The starting design is an antibody Fv that sits against helices and adjoining loops of a DUF3718 domain-containing protein from Gammaproteobacteria. Every interface described here is predicted and every change in binding is calculated, with nothing measured.

The target sequence, possibly one domain of the protein: MKFFASILASFLVVMTLSYSPAVKSADVGALLAGICDNVAADNKGRFRKKLKEAGVKLRDIYDGISCGGQNLVRHAIKTGSAKTGAYIVKRMPASHFAGSGDAEWATGNGFADSPIVTAIAER

The starting design: VH: QITLKESGPTLVKPTQTLTLTCTFSGFSLSRRNMGASWIRQPPGKALEWLASIKNNNDKYNNPSLKSRLTVTKDTSKNQVVLTMTNMDPVDTATYYCARVLIFSADFQFINIWGQGTLVTVSS VL: DIQMTQSPSSLSTSVGDRVTITCRASQDIDKALAWYQQKPGKAPKLLIYAAQFLQSGVASRFSGSGSGTDFTFTISSLQPEDVATYFCQQSRSYPWTFGQGTKLEIK

Modelled complex:
Amino acid sequence: MKFFASILASFLVVMTLSYSPAVKSADVGALLAGICDNVAADNKGRFRKKLKEAGVKLRDIYDGISCGGQNLVRHAIKTGSAKTGAYIVKRMPASHFAGSGDAEWATGNGFADSPIVTAIAER
Amino acid sequence: QITLKESGPTLVKPTQTLTLTCTFSGFSLSRRNMGASWIRQPPGKALEWLASIKNNNDKYNNPSLKSRLTVTKDTSKNQVVLTMTNMDPVDTATYYCARVLIFSADFQFINIWGQGTLVTVSS
Amino acid sequence: DIQMTQSPSSLSTSVGDRVTITCRASQDIDKALAWYQQKPGKAPKLLIYAAQFLQSGVASRFSGSGSGTDFTFTISSLQPEDVATYFCQQSRSYPWTFGQGTKLEIK
Repeated sequence: MKFFASILASFLVVMTLSYSPAVKSADVGALLAGICDNVAADNKGRFRKKLKEAGVKLRDIYDGISCGGQNLVRHAIKTGSAKTGAYIVKRMPASHFAGSGDAEWATGNGFADSPIVTAIAER
Repeated sequence: QITLKESGPTLVKPTQTLTLTCTFSGFSLSRRNMGASWIRQPPGKALEWLASIKNNNDKYNNPSLKSRLTVTKDTSKNQVVLTMTNMDPVDTATYYCARVLIFSADFQFINIWGQGTLVTVSS
Repeated sequence: DIQMTQSPSSLSTSVGDRVTITCRASQDIDKALAWYQQKPGKAPKLLIYAAQFLQSGVASRFSGSGSGTDFTFTISSLQPEDVATYFCQQSRSYPWTFGQGTKLEIK
């Protein structure tokens, strides 16, 4: 009895962390704005906190993130957010960047020297 | 890149069952936070949502058509299938499949459309 | 069911003009609204999601605003390539519903 109750409580905590919280439409707007702002500020800690609070993994929602019409890695490149940008590159599958055009976009827009472009190439 | 391709008959007779297949390339239907939808557009008319299926296999049909619609997926083939029974000339439309990004239970949106396939229902 | 009403149904204007299209929901949909562009013979293309967020790769002249029941889509300076039909769509509740569309033409 006691061991099953302890296992169930631990399992429930893990399950809730995997699926919580539900983000409403207004809350999603604040989430997306918070993501964009913290990446622009090169604040990796608060960026990670925003994802954790929403209960989402970056790779699962990346395609739905847009910051001023840019995808998230291009937003980081444009704002010079080297720490957060490198983190974004590391958290995405390497296959994401193959054929994405992100490094070519960066070079064509004057960001060839960005450490984030180097991070993409090294994946 | 990510693409969606509709396939199936382009001409059906009244009362026949329509089966359309959507094949996804460049991403896996087994990914979390993903779903698929079927939408149709009669010539010169508004878009009408038909059905959705989420990665967890939850299914939603337009209640105006729900007895006629079945949506299924096969993650091993990376395909979503729409079946629509008892076709009628008013069902003549371009049929689209679409990818849905799911940020939460309360927030989803269509971000990628297939090219569509015209299905004509004529005796 | 949530009905989406677009206005105007058609619009003819000049290159460089500001374009405004409105969409009204019959019920509160919070910010669960998307705007699509559809050119003749083509599939719709997502422009705006969550009422105000510009999809990646979409030109900055497009914008959206609103919450609840009243939504606005704007083209700040109309370009020749913007000739299309524009649709709003709610995803707050099933069945998902689309506006009837606004046909945009150049004089």

Numbering is sequential along each chain, with no antibody scheme, and binder residues are marked heavy or light. Heavy Arg32 and Arg99 form salt bridges with target Asp60 and Asp63, respectively. In CDR-H3, heavy Phe103 rests on target Ile61 and Gly64, and heavy Phe107 on target Val28. Light CDR-L2 and its flanking framework cover target Leu32 and the loop from Ser66 to Asn71.

## Heavy 31 and light 30

What does heavy R31I + light D30T do?

The calculation strongly disfavors it. In the baseline, the best design so far, heavy Arg31 of CDR-H1 hydrogen-bonds to the backbone of target Arg59, while light Asp30 of CDR-L1 grazes target Ser25 and Ala26. The mutant cannot be placed reliably on the target. Isoleucine's side chain cannot make that hydrogen bond, a plausible cost, but the two swaps' effects cannot be separated.

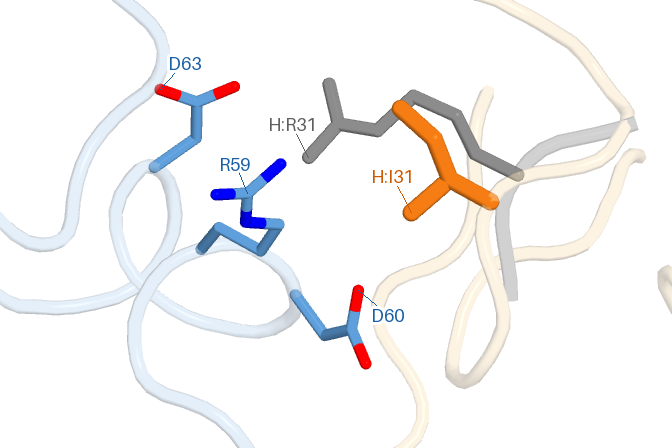
Heavy R31I is shown with the old side chain in gray, the new one in orange, and target Arg59, Asp60 and Asp63 in blue. Throughout, dashed lines are the polar contacts of just the one model drawn; some don't hold up in repeat predictions, and the text doesn't count them.

## Light 56

How does light S56T fare?

The predicted effect is positive, and this mutant becomes the baseline. Light Ser56, in CDR-L2, hydrogen-bonds with target Ser66 and Asn71 and lies against the latter. Threonine packs against both without those bonds. Its extra methyl group may fit this loop snugly enough to outweigh their loss.

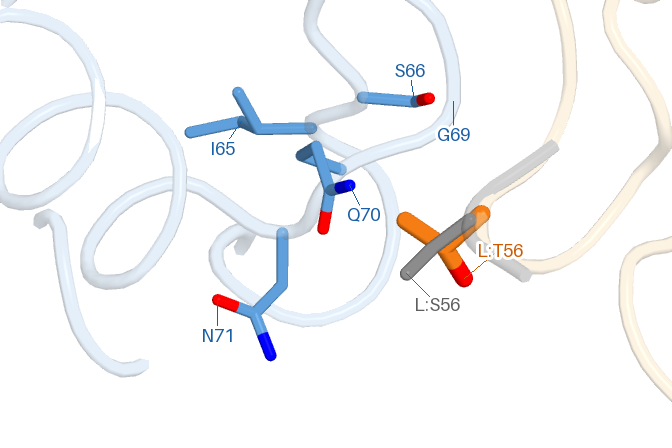
Light S56T is shown beside target Ile65, Ser66, Gly69, Gln70 and Asn71.

## Heavy 103

What happens with heavy F103A?

This mutant is expected to be a much weaker binder and is dropped. The baseline's CDR-H3 ring lies on target Leu32, Ile61 and Gly64, whereas the alanine version has no dependable binding position. A lone methyl group is probably too small to cover this hydrophobic patch.

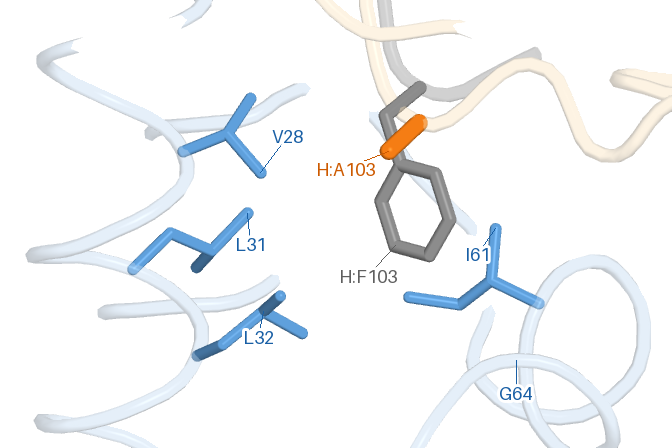
Heavy F103A is laid onto the earlier design's pose, with target Val28, Leu31, Leu32, Ile61 and Gly64.

## Heavy 31 and 106

What comes of heavy R31K + D106Q?

The predicted effect is strongly negative, so the baseline stays. Before the swaps, heavy Arg31 bonds to the backbone of target Arg59, and heavy Asp106 of CDR-H3 lies against target Lys24. Afterwards the interface is too uncertain to read. Lysine keeps the charge but lacks arginine's reach, while glutamine removes a negative charge near a target lysine. Either could matter.

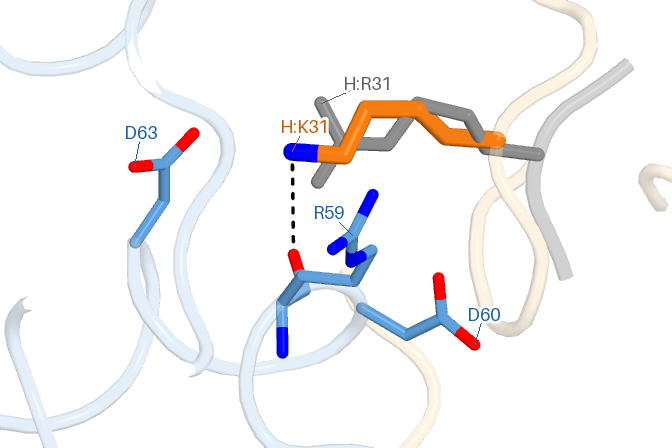
Heavy R31K appears with target Arg59, Asp60 and Asp63.

## Heavy 32 and 109

How does heavy R32N + F109M compare?

The calculation favors it, and both swaps join the baseline. Heavy Arg32, in CDR-H1, makes a salt bridge with target Asp60 but also sits near the positive target Arg59. Neutral asparagine keeps contact with Asp60, perhaps giving up the bridge for relief from repulsion. Heavy 109, in CDR-H3, only brushes target Gly64 as either residue. Neither swap can be credited alone.

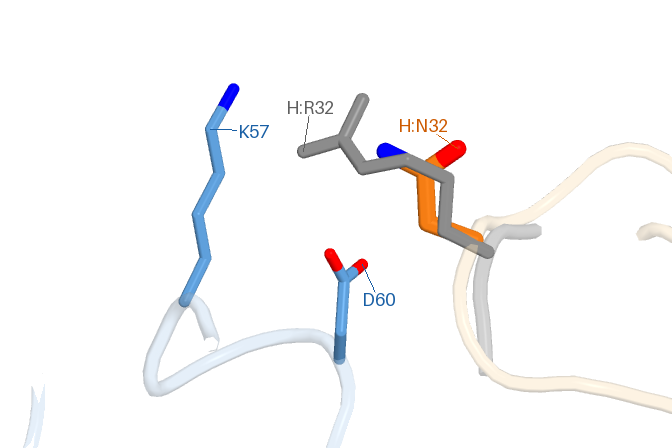
Heavy R32N is drawn with target Lys57 and Asp60.

## Heavy 31 and 106 again

What about heavy R31D + D106Q?

It is heavily disfavored by the calculation and is set aside. In the baseline, heavy Arg31 bonds to the backbone of target Arg59, while heavy Asp106 touches target Lys24 and bonds through its own backbone to target Ser25. No trustworthy arrangement emerges for the mutant. Aspartate cannot donate arginine's hydrogen bond and might be repelled by target Asp60, though heavy D106Q could also be responsible.

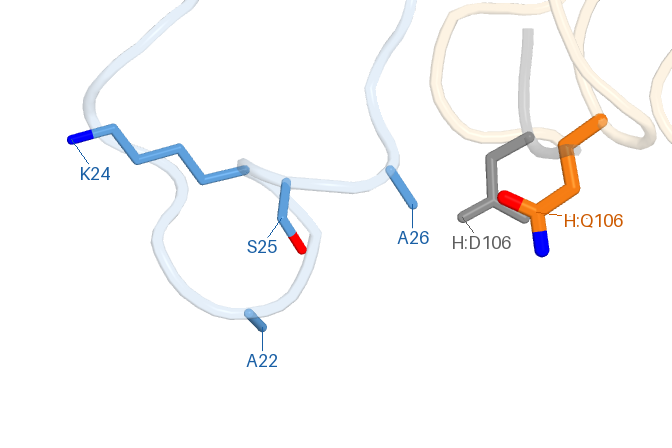
Heavy D106Q is shown near target Ala22, Lys24, Ser25 and Ala26.

## Light 30 and 53

Where does light D30W + F53L lead?

It is expected to give a weaker binder, and the baseline holds. Light Phe53, in CDR-L2, spans target Gly29, Leu32 and Ala33, but leucine reaches only Leu32. Light 30 touches target Ser25 before and after, and heavy Asp106 loses contact with target Lys24. Reduced coverage of the helix may explain the result, although the bulky tryptophan could contribute.

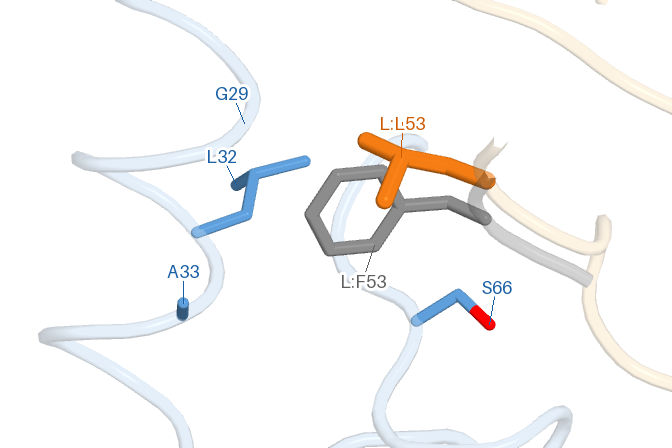
Light F53L appears beside target Gly29, Leu32, Ala33 and Ser66.

## Light 56 again

What does the reversal light T56S do?

The predicted effect is negative, so threonine stays. Serine keeps the packing against target Asn71 but loses that against Ser66, and heavy Asp106 parts from target Lys24. With the swap now made alone in both directions, the case for a useful methyl group here grows.

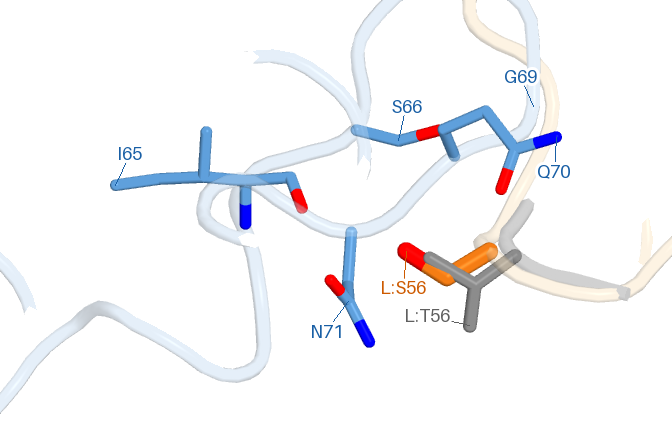
Light T56S is drawn with target Ile65, Ser66, Gly69, Gln70 and Asn71.

## Light 54

How does light L54Y turn out?

The calculation disfavors it, and leucine is retained. Both residues at this CDR-L2 position make a backbone hydrogen bond to target Ser66 and rest on target Gly69. Tyrosine also reaches target Gly68, but heavy Asn33 loses contact with target Ile61. The larger ring may shift the binder enough that a local gain costs packing elsewhere.

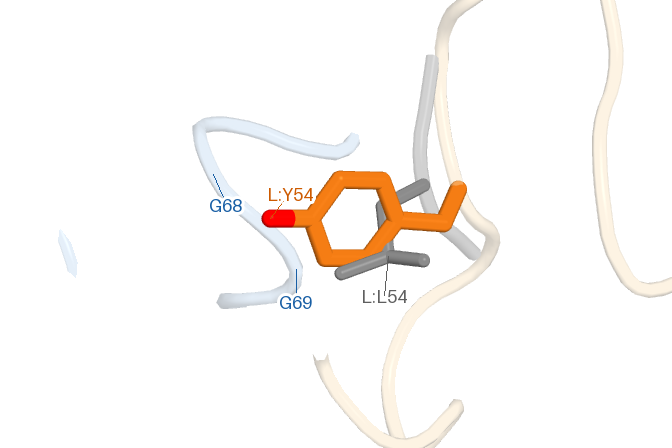
Light L54Y is shown next to target Gly68 and Gly69.

## Light 32 and 53

What follows from light A32Y + F53Y?

A weaker binder is expected, and neither swap is kept. Light Ala32, in CDR-L1, skims target Ser25, while its replacement finds no lasting contact. Light Tyr53 keeps target Gly29 and Leu32 but loses Ala33.

Farther away, heavy Arg31 gains a salt bridge with target Asp60 while nearing the like-charged Arg59. Heavy Asn33 loses target Asp60 and Ile61, and heavy Leu101 loses target Asp63. The added bulk seems to reseat the whole interface.

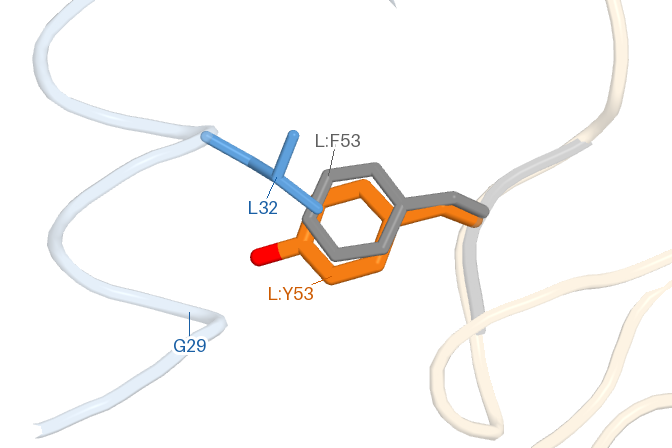
Light F53Y is shown with target Gly29 and Leu32, the old binder laid onto the new pose.

## Heavy 101 and light 54

What is the effect of heavy L101N + light L54T?

It is predicted to be strongly negative, leaving the baseline as it is. Heavy Leu101 of CDR-H3 leans on target Asp63, and light Leu54 covers target Gly69 while its backbone bonds to Ser66. The mutant's placement is too doubtful to assign contacts. Both swaps replace leucine with a smaller polar residue, so lost nonpolar packing at either site is a reasonable guess.

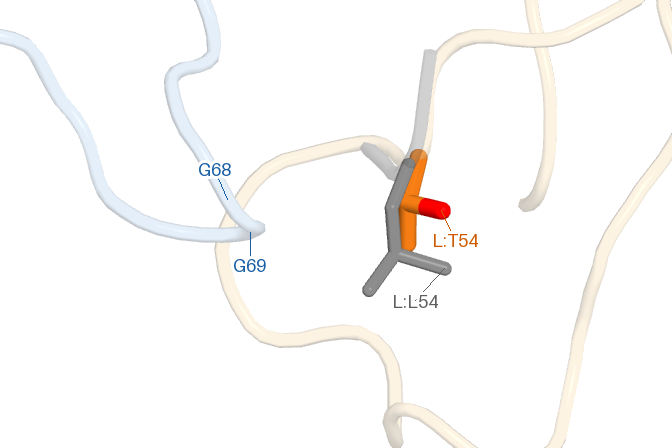
Light L54T appears with target Gly68 and Gly69.

## Light 30

How does light D30N fare?

Predicted binding is essentially unchanged, and the baseline keeps aspartate. Light Asp30 touches target Ser25, whereas asparagine has no consistent partner. This suggests that neither the contact nor the negative charge contributes much.

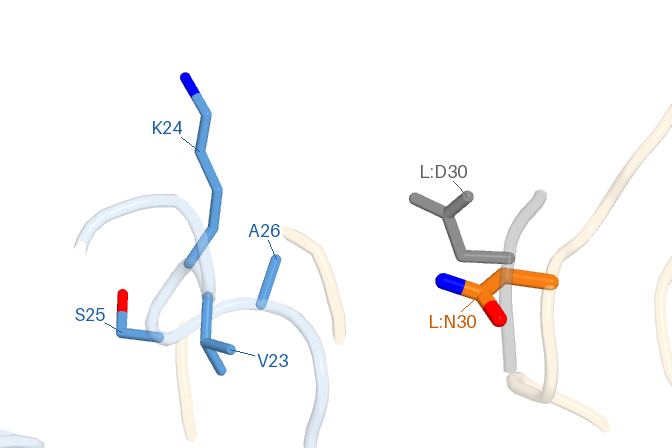
Light D30N is drawn near target Val23, Lys24, Ser25 and Ala26.

## Heavy 103 again

What happens with heavy F103V?

This mutant is expected to be a stronger binder and becomes the baseline. Heavy Phe103 touches target Val28, Ile61 and Gly64, while valine keeps only Ile61. Heavy Phe107, however, gains target Leu31 and Leu32. Valine may be large enough to hold the patch, unlike alanine, yet small enough to let the nearby ring settle in.

The predicted gain comes even though heavy Leu101 loses target Asp63, heavy Asp106 loses target Lys24, and heavy Arg31 nears target Arg59.

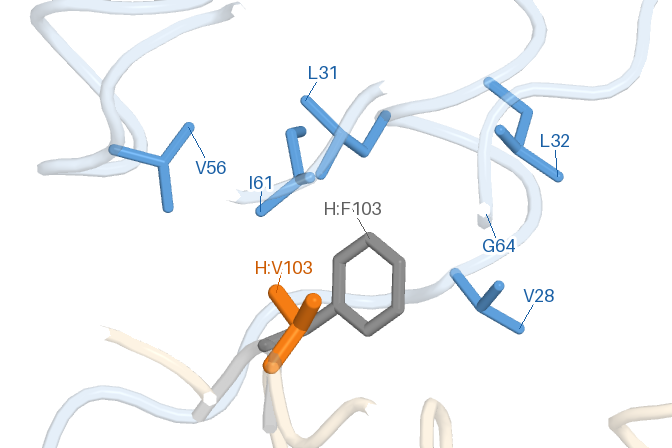
Heavy F103V is shown among target Val28, Leu31, Leu32, Val56, Ile61 and Gly64.

## Heavy 32 and 109 again

What does heavy N32K + M109F bring?

The calculation disfavors it by a wide margin, and it is not kept. Heavy Asn32 hydrogen-bonds to and rests against target Asp60, while heavy Met109 hardly meets target Gly64. The mutant yields no reliable complex. Lysine may revive repulsion with target Arg59, but the starting design docks with arginine and phenylalanine at these positions, so the contacts do not fully explain the result.

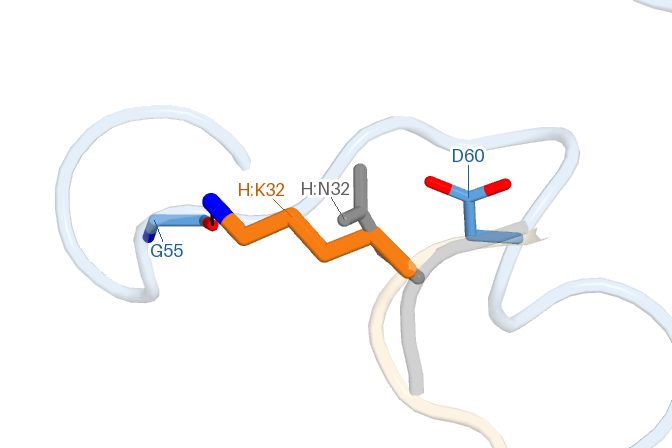
Heavy N32K appears beside target Gly55 and Asp60.

## The resulting design

The best design overall carries heavy R32N + F103V + F109M and light S56T. It is expected to be a much stronger binder than the start, and its interface is predicted with confidence.

Its sequence: VH: QITLKESGPTLVKPTQTLTLTCTFSGFSLSRNNMGASWIRQPPGKALEWLASIKNNNDKYNNPSLKSRLTVTKDTSKNQVVLTMTNMDPVDTATYYCARVLIVSADFQMINIWGQGTLVTVSS VL: DIQMTQSPSSLSTSVGDRVTITCRASQDIDKALAWYQQKPGKAPKLLIYAAQFLQTGVASRFSGSGSGTDFTFTISSLQPEDVATYFCQQSRSYPWTFGQGTKLEIK

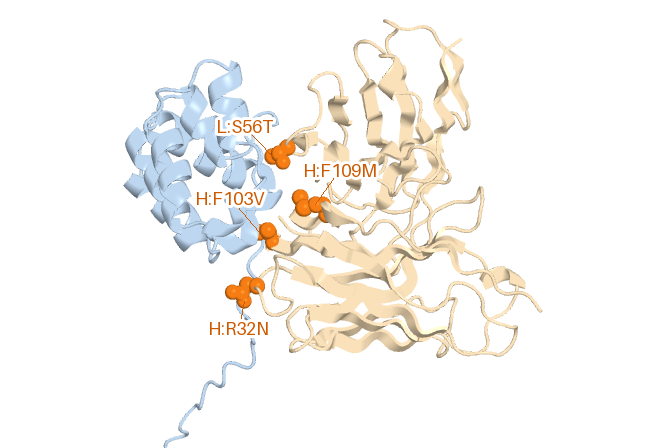
The whole final complex is shown with the target in pale blue, the binder in pale orange, and side chains that differ from the start as orange spheres.

## What does this target want from a binder?

On the target's hydrophobic helix surfaces, the predictions favor nonpolar side chains of matched size. Valine at heavy 103 meets target Ile61, while heavy Phe107, light Tyr49 and light Phe53 gather around target Leu32.

At the charged patch, the favored design pairs heavy Arg99 with target Asp63, and heavy Arg31 and neutral Asn32 with target Asp60. Heavy Arg99, heavy Phe107 and light Tyr49 are never swapped, so their importance is inferred from contacts. Heavy 31, heavy 32 and light 53 change only alongside other positions, which leaves their preferences tentative.

Along the target loop from Ser66 to Asn71, the predictions favor leucine at light 54 and threonine at light 56, supported by backbone hydrogen bonds from light Leu54 and Gly57.

The calculations argue directly against alanine at heavy 103, tyrosine at light 54 and serine at light 56. With less certainty, they also argue against replacing heavy Arg31 or light Phe53, putting a positive charge at heavy 32, or making heavy Leu101 and light Leu54 polar.